User: My target is the transcription factor IIIC-gamma subunit from Nannochloropsis gaditana, and my starting design is an 88-residue minibinder. How does it sit on the target?

Target: MEDSNGAHGRDMEERGERLVKGATRALEQEVVYNMGRAFHQAGLLHMAVPFYQDALTIFDRYQEELRTVDGKGHVTREAAWNLVCIYREGECRELARLVVGRYLRMDRGTGIE

Starting design: MTEKEREKFRKIVDSFFEAFDKAADELFSDNDDLEEAVEEFKEELPEQKEELLEAIEDPETTKEEFLKIFLKTFRSFLGMFRELIDAV

Co-folded model of the target and the binder:
């Protein structure tokens, strides 16, 4: 019955490829996020910030691919939360508010710089 | 660089290579078609790790020089990893 499943098998393979691509974008994000964590744990906050920002840029750039990943499968919210904590400790309330609005309230859309 | 700073940088280097090594293993686990490309990427990680560790141990390397070398290396490997993803 291989012929009866041929077209279905190819659709499943293409769907699997899209899931793998979304998962691989999440892996790229996790690498960047983990570097931010390493600098953050070392107390080098100014070095951690750009890594957390890069993790969020990956979400902005590859949002459609990341949609195929379970909500726990990418670290967008973790990167955003850590960045907010750094901004709040540095008294950068405007920057913290922008990050909350853009990444921690996922149903608002994108209208804030 | 102080010895306390060297220890921090050793941990950061370890974290860098652990992150890429884990990500490469997961990429291979999810996509057998990439086996050769992933293995090629993984073979470069230990060599570059040793170069970064040698830079840390060199008494002539300043903190700023090390961070510049590290960031350049990280961007290079992130670019290569992105190319693996694009090949999927």
């Amino acid at each position: 019955m291989e012929d009866s499943n041929g077209a279905h098998g190819r659709d499943m393979e293409e769907r699997g490829e899209r899931l793998v691509k979304g998962a691989t974008r999440a892996l790229e994000q996790e690498v960047v996020y983990n570097m931010g964590r390493a600098f953050h744990q070392a107390g080098l906050l100014h070095m951690a910030v750009p890594f957390y920002q890069d993790a969020l840029t990956i979400f902005d750039r590859y949002q459609e691919e990341l949609r195929t990943v379970d909500g726990k499968g990418h670290v967008t919210r973790e990167a955003a939360w850590n960045l907010v904590c750094i901004y709040r400790e540095g008294e950068c309330r405007e920057l913290a508010r922008l990050v909350v609005g853009r990444y921690l309230r996922m149903d608002r859309g994108t209208g804030i710089e | 660089m102080t010895e306390k700073e060297r220890e921090k940088f050793r941990k950061i280097v370890d974290s860098f290579f652990e992150a890429f090594d884990k990500a490469a293993d997961e990429l291979f686990s999810d996509n057998d078609d990439l086996e050769e490309a992933v293995e090629e990427f993984k073979e470069e990680l230990p060599e570059q790790k040793e170069e970064l560790l040698e830079a840390i141990e060199d008494p002539e390397t300043t903190k700023e020089e090390f961070l510049k070398i590290f960031l350049k290396t990280f961007r290079s490997f992130l670019g290569m990893f992105r190319e693996l993803i694009d090949a999927v």

Advisor: The binder lays its first and third helices against a largely helical surface. In the middle, its Phe16, Phe20, Phe70, Phe74 and Leu78 cover a hydrophobic patch formed by the target's Val31, Val32, Met35, Phe39 and Phe51. Toward one end, binder Arg82 and Asp86 form salt bridges with target Glu28 and Arg25, respectively. Toward the other, binder Lys8 hydrogen-bonds to the backbone of target Ala42. However plausible they seem, all the structures and binding effects here are computed rather than measured.

User: What happens if binder Glu26 goes to Ser?

Advisor: Glu26, in the first helix, rests against target Leu27. The design is predicted to bind more tightly and becomes the baseline. Serine keeps that contact, while binder Lys22 loses its salt bridge to target Glu30, so the contacts do not explain the gain.

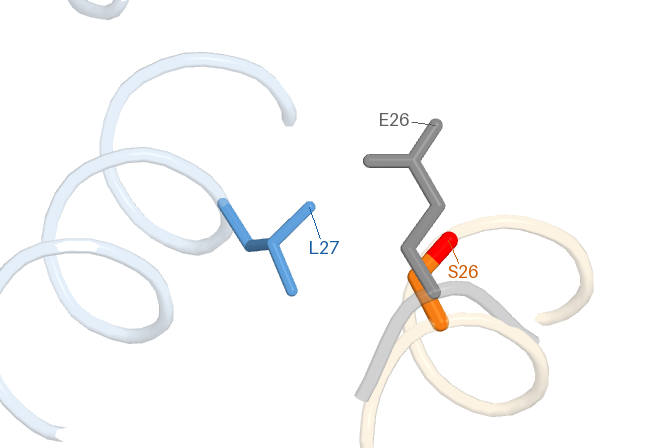
Binder Glu26 to Ser beside target Leu27, with the old side chain gray, the new one orange and the target blue. Here and below, any dashes link polar atoms that lie close in one sampled model; some don't hold up in repeat predictions, and the text doesn't count them.

User: What about Phe16 to Tyr together with Leu78 to Tyr?

Advisor: Phe16, in the first helix, touches target Met35, and Leu78, in the third, touches target Val32. This design ranks far worse than the baseline, and no reliable bound arrangement emerges. Burying hydroxyl groups in a hydrophobic patch may be costly, but neither mutation can be blamed individually.

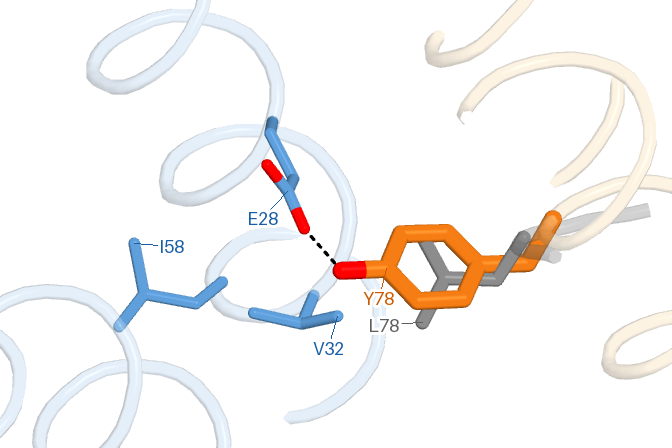
Binder Leu78 to Tyr, with target Glu28, Val32 and Ile58.

User: And Phe74 to Leu?

Advisor: Phe74 reaches from the third helix to the target's Val31, Val32, Met35 and Phe51. The leucine version is expected to be a much weaker binder, so Phe74 stays. Its placement on the target is uncertain. Leucine is still hydrophobic, but probably cannot fill the space that a broad ring occupies.

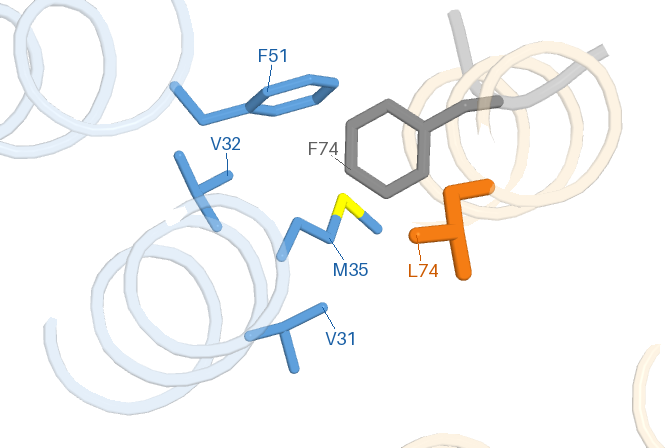
Binder Phe74 to Leu among target Val31, Val32, Met35 and Phe51.

User: How does Phe20 to Leu fare?

Advisor: Phe20, in the first helix, lies against target Val31. With leucine, the design is predicted to bind far more weakly and is set aside. There is no dependable pose to inspect, though the ring may both cover the target and brace the binder's own helices.

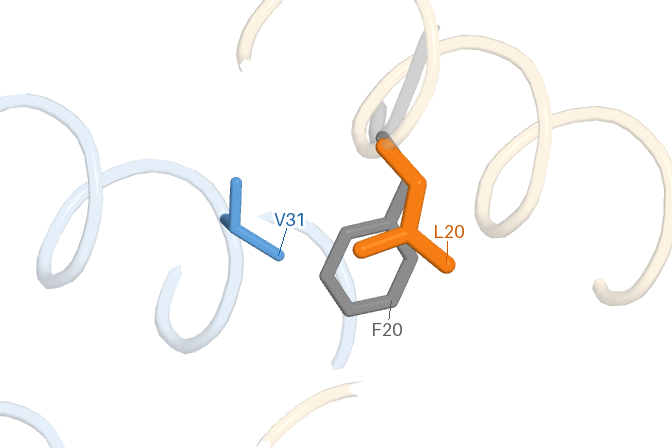
Binder Phe20 to Leu next to target Val31.

User: What does Met80 to His do?

Advisor: Met80 is in the third helix and has no consistent contact with the target. The design ranks better, so His80 joins Ser26 in the baseline. Histidine makes no lasting contact either, but a salt bridge appears between binder Arg75 and target Asp54. Any benefit is probably indirect, perhaps through a shift in how the helix sits.

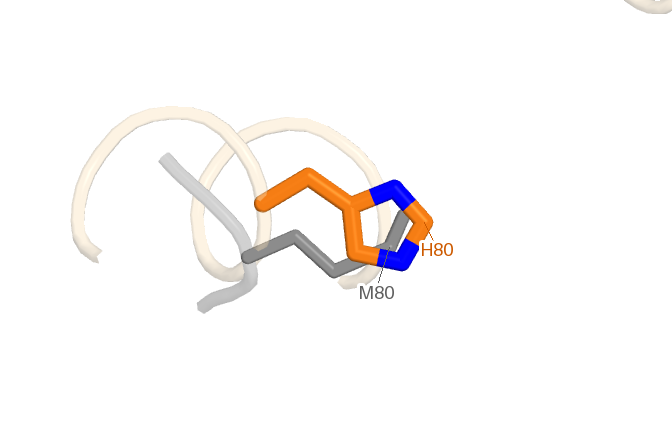
Binder Met80 to His, with no target residue near enough to show.

User: Suppose Leu78 goes to Asn.

Advisor: Leu78 covers target Val32. This mutation is expected to give a far weaker binder, and leucine is retained. The complex has no convincing predicted arrangement. A likely reason is that asparagine's polar amide needs hydrogen-bond partners, which a valine side chain cannot offer.

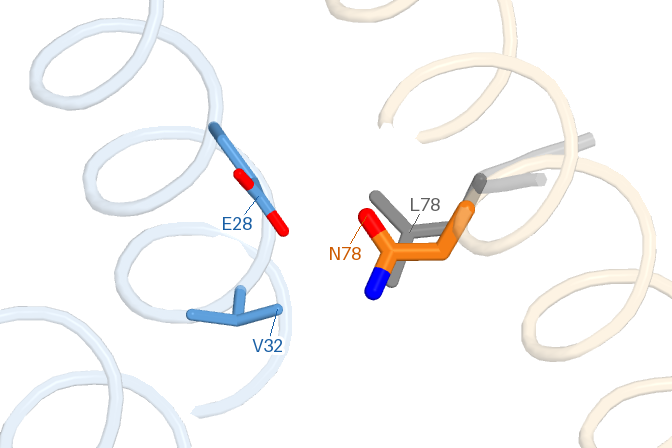
Binder Leu78 to Asn near target Glu28 and Val32.

User: What about Arg82 to Glu?

Advisor: Arg82, in the third helix, lies against target Glu28 and forms a salt bridge with it. The design ranks far worse and is dropped. Glu82 still touches that glutamate, putting negative charges side by side, and binder Phe81 loses contact with target Leu27. Turning attraction into repulsion is the probable cause.

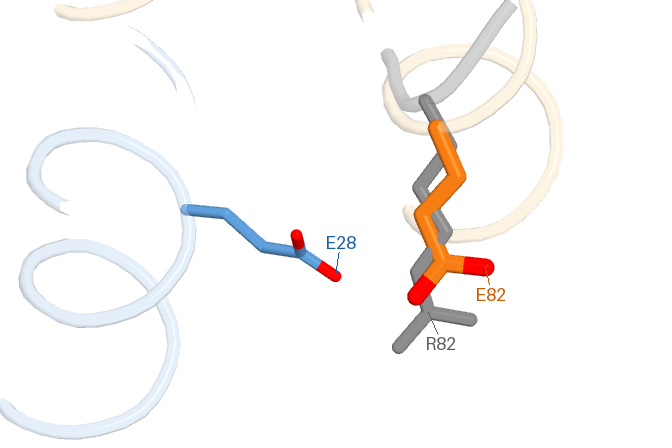
Binder Arg82 to Glu beside target Glu28.

User: And Phe20 to Val combined with Arg82 to Lys?

Advisor: In the baseline, Phe20 meets target Val31 and Arg82 pairs with target Glu28. The combination is predicted to bind much more weakly, so neither is kept. No trustworthy pose results. Lysine preserves the charge, and the earlier leucine result makes the missing ring at position 20 a suspect, but the effects are not separated.

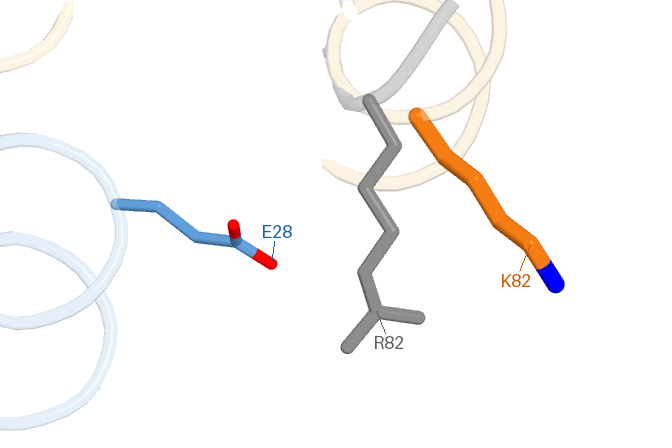
Binder Arg82 to Lys, shown with target Glu28.

User: How about Phe16 to Met?

Advisor: Phe16 sits against target Met35. This design is expected to be a stronger binder, and Met16 is carried forward. It keeps the same contact, although the bridge from binder Arg75 to target Asp54 disappears. A flexible hydrophobic chain may settle here more easily than a ring, but the contacts alone do not show why.

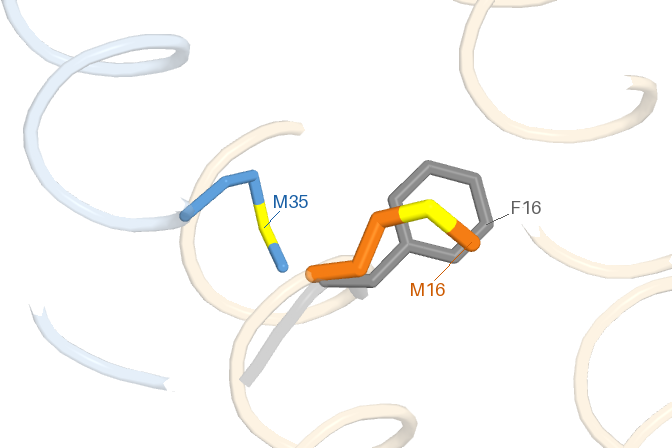
Binder Phe16 to Met next to target Met35.

User: What comes of Leu71 to Val plus Leu78 to Phe?

Advisor: Both are in the third helix, with Leu71 on target Met47 and Phe51, and Leu78 on target Val32. The design ranks worse, leaving the baseline unchanged. Val71 only grazes target Met47, whereas Phe78 spreads across target Glu28, Val31 and Val32. Among other shifts, binder Ala19 leaves target Val31. Either lost packing at position 71 or crowding at position 78 could be responsible.

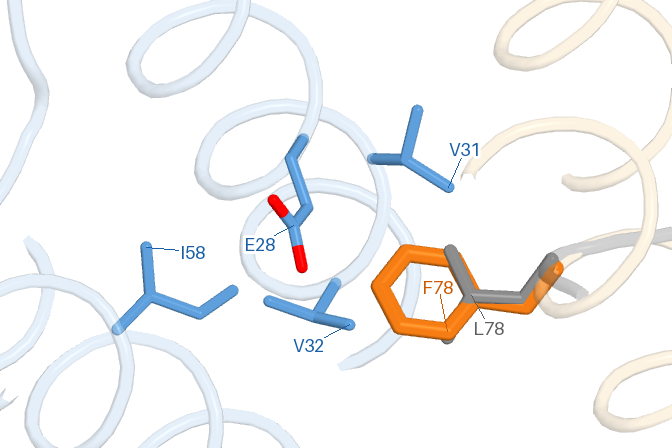
Binder Leu78 to Phe among target Glu28, Val31, Val32 and Ile58.

User: What if Phe9 goes to Gln?

Advisor: Phe9, early in the first helix, just brushes target Leu44. The design is predicted to bind far more weakly and is not kept. Glutamine finds no steady partner, binder Ile12 loses target Ala38, and binder Leu67 loses target Phe39. The ring may therefore hold neighbouring interface residues in place despite its own marginal contact.

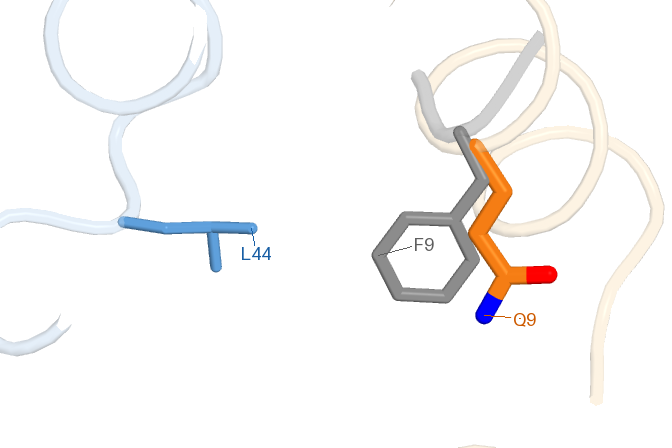
Binder Phe9 to Gln near target Leu44.

User: And Phe70 to Leu with Ile85 to Gln?

Advisor: Along the third helix, Phe70 contacts target Met35 and Phe39, while Ile85 contacts target Thr24 and Arg25. The design ranks about the same, so the baseline stands. Leu70 hardly reaches target Phe39. Gln85 hydrogen-bonds with target Lys21, Thr24 and Glu28, but binder Asp86 loses its bridge to target Arg25. The gains and losses may cancel.

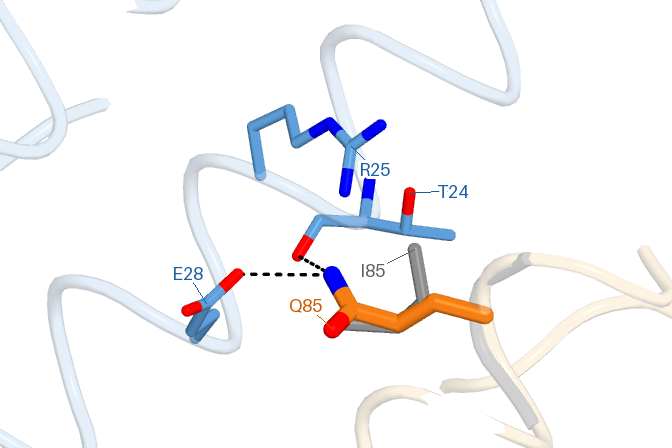
Binder Ile85 to Gln with target Thr24, Arg25 and Glu28.

User: What about Asp30 to Ile alongside Phe74 to Tyr?

Advisor: Binder Asp30, in the first helix, has no stable target contact, and Phe74 currently touches target Val31, Met35 and Phe51. The design is predicted to bind more tightly, and both mutations enter the baseline. Ile30 lies across target Ala23, Thr24 and Leu27. Tyr74 keeps target Met35 and Phe51 but not Val31, and binder Leu71 leaves target Phe51. Isoleucine plausibly extends the hydrophobic interface while tyrosine preserves a ring, though neither can take sole credit.

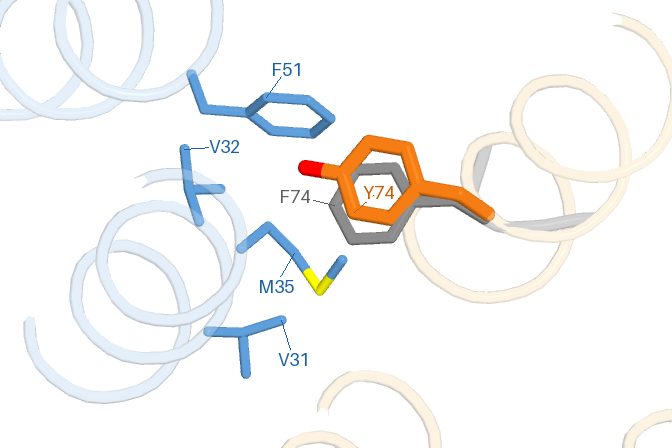
Binder Phe74 to Tyr among target Val31, Val32, Met35 and Phe51.

User: How does Tyr74 to Val compare?

Advisor: Tyr74 rests on target Met35 and Phe51. With valine the design ranks far worse, so tyrosine stays. Val74 reaches the same partners, but the surrounding packing rearranges: binder Phe20 gains target Met35 as binder Phe70 loses it, and binder Ile30 leaves target Leu27. The helices may be shifting to make up for a smaller side chain.

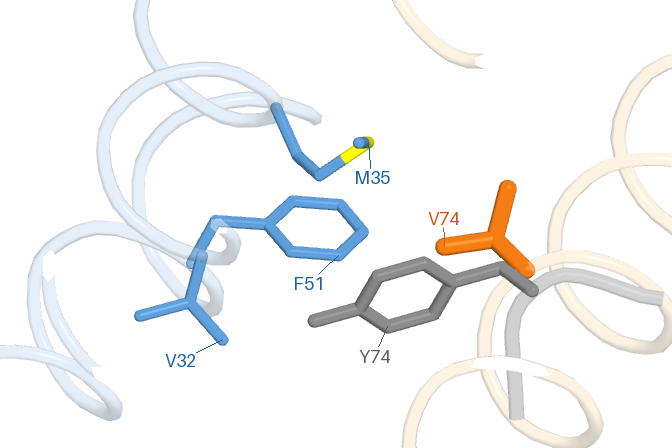
Binder Tyr74 to Val with target Val32, Met35 and Phe51.

User: And Ala19 to Ser?

Advisor: Ala19, in the first helix, touches target Val31. Predicted binding is about unchanged, and alanine remains. Serine instead hydrogen-bonds to target Asn34, while binder Ile30 loses target Leu27. The new bond may simply offset the lost packing.

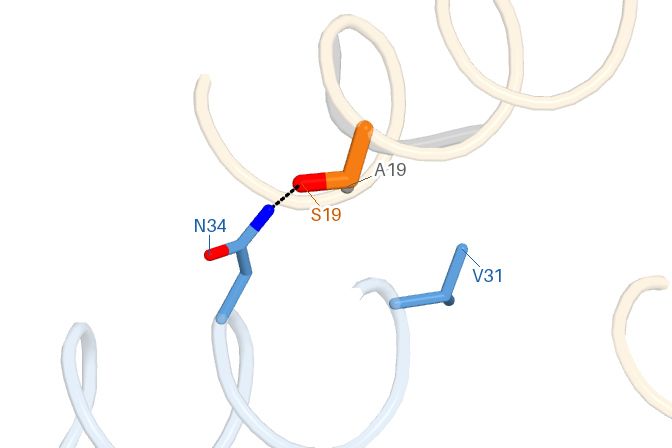
Binder Ala19 to Ser beside target Val31 and Asn34.

User: What does Leu78 to Met do?

Advisor: Leu78 still sits on target Val32. The design is expected to be a similarly strong binder and does not replace the baseline. Methionine reaches target Glu28, Val31 and Val32, while binder Phe81 gives up target Glu28. Another flexible hydrophobic chain seems acceptable here, with no clear reward for its longer reach.

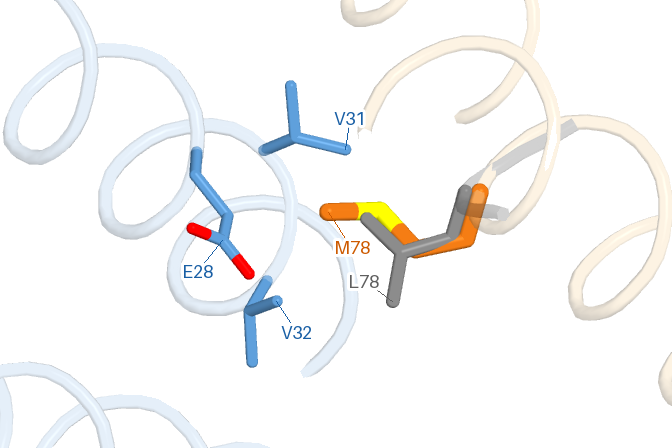
Binder Leu78 to Met near target Glu28, Val31 and Val32.

User: Suppose Tyr74 goes to Met.

Advisor: The tyrosine spans target Met35 and Phe51. This design is predicted to bind much more weakly and is discarded. Met74 holds only target Met35. Binder Leu71 picks up target Phe39 and Phe51, but binder Lys8, Ile12 and Ile30 all lose packing. Together with the leucine and valine results, this suggests that position 74 needs an aromatic ring's size and flat shape.

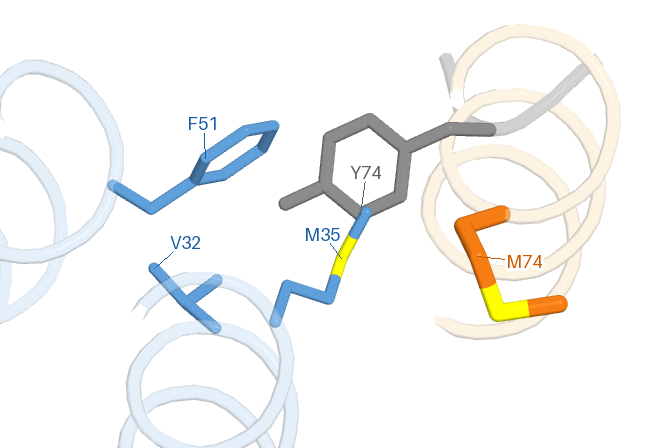
Binder Tyr74 to Met with target Val32, Met35 and Phe51.

User: What about Phe70 to Val?

Advisor: Phe70 lies on target Met35 and Phe39. The design ranks about level with the baseline, which keeps phenylalanine. Valine only skims target Phe39, while binder Leu71 regains target Phe51. That neighbouring contact may compensate for the missing ring.

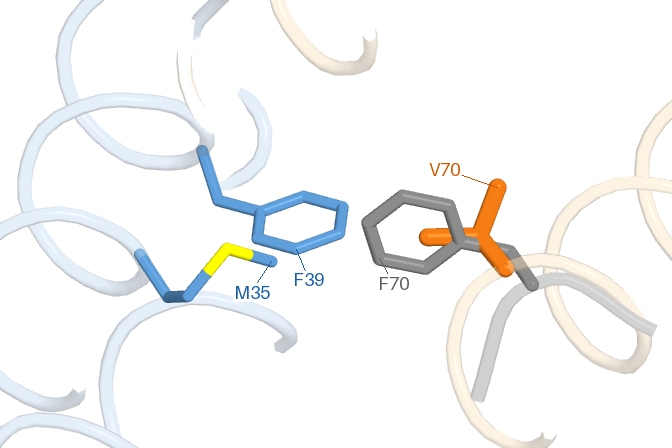
Binder Phe70 to Val beside target Met35 and Phe39.

User: Which design is best overall?

Advisor: It carries Phe16 to Met, Glu26 to Ser, Asp30 to Ile, Phe74 to Tyr and Met80 to His. It ranks far better than the start, and its interface is predicted with confidence.

Final design: MTEKEREKFRKIVDSMFEAFDKAADSLFSINDDLEEAVEEFKEELPEQKEELLEAIEDPETTKEEFLKIFLKTYRSFLGHFRELIDAV

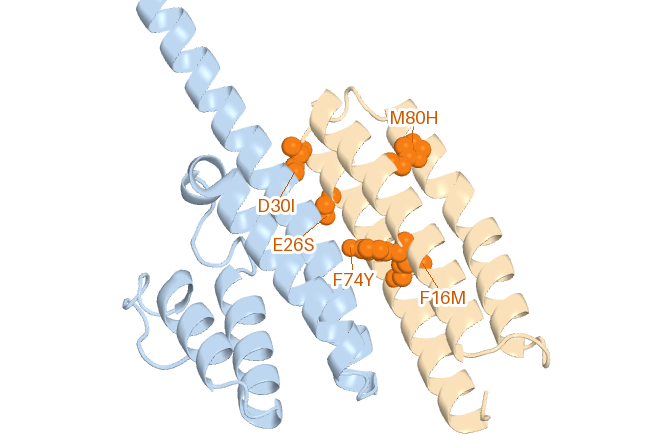
The final complex, with the target pale blue, the binder pale orange and side chains that differ from the start as orange spheres.

User: So what does this target want from a binder?

Advisor: The predictions favor hydrophobic cover over the target's Val31, Val32, Met35 and Phe51. On the binder, that means an aromatic ring at 74, phenylalanine at 20, methionine at 16, and leucine or methionine at 78. They also favor Arg82 opposite target Glu28, and Phe9, probably as a support. Ser26 and His80 help for less clear reasons, and Ile30 may add useful packing near target Leu27, though it appears only together with Tyr74.

Binder positions 19 and 70 look more forgiving, accepting serine and valine, respectively. The predictions argue against removing the rings at 20 or 74, placing polar amides at 9 or 78, and putting a negative charge at 82.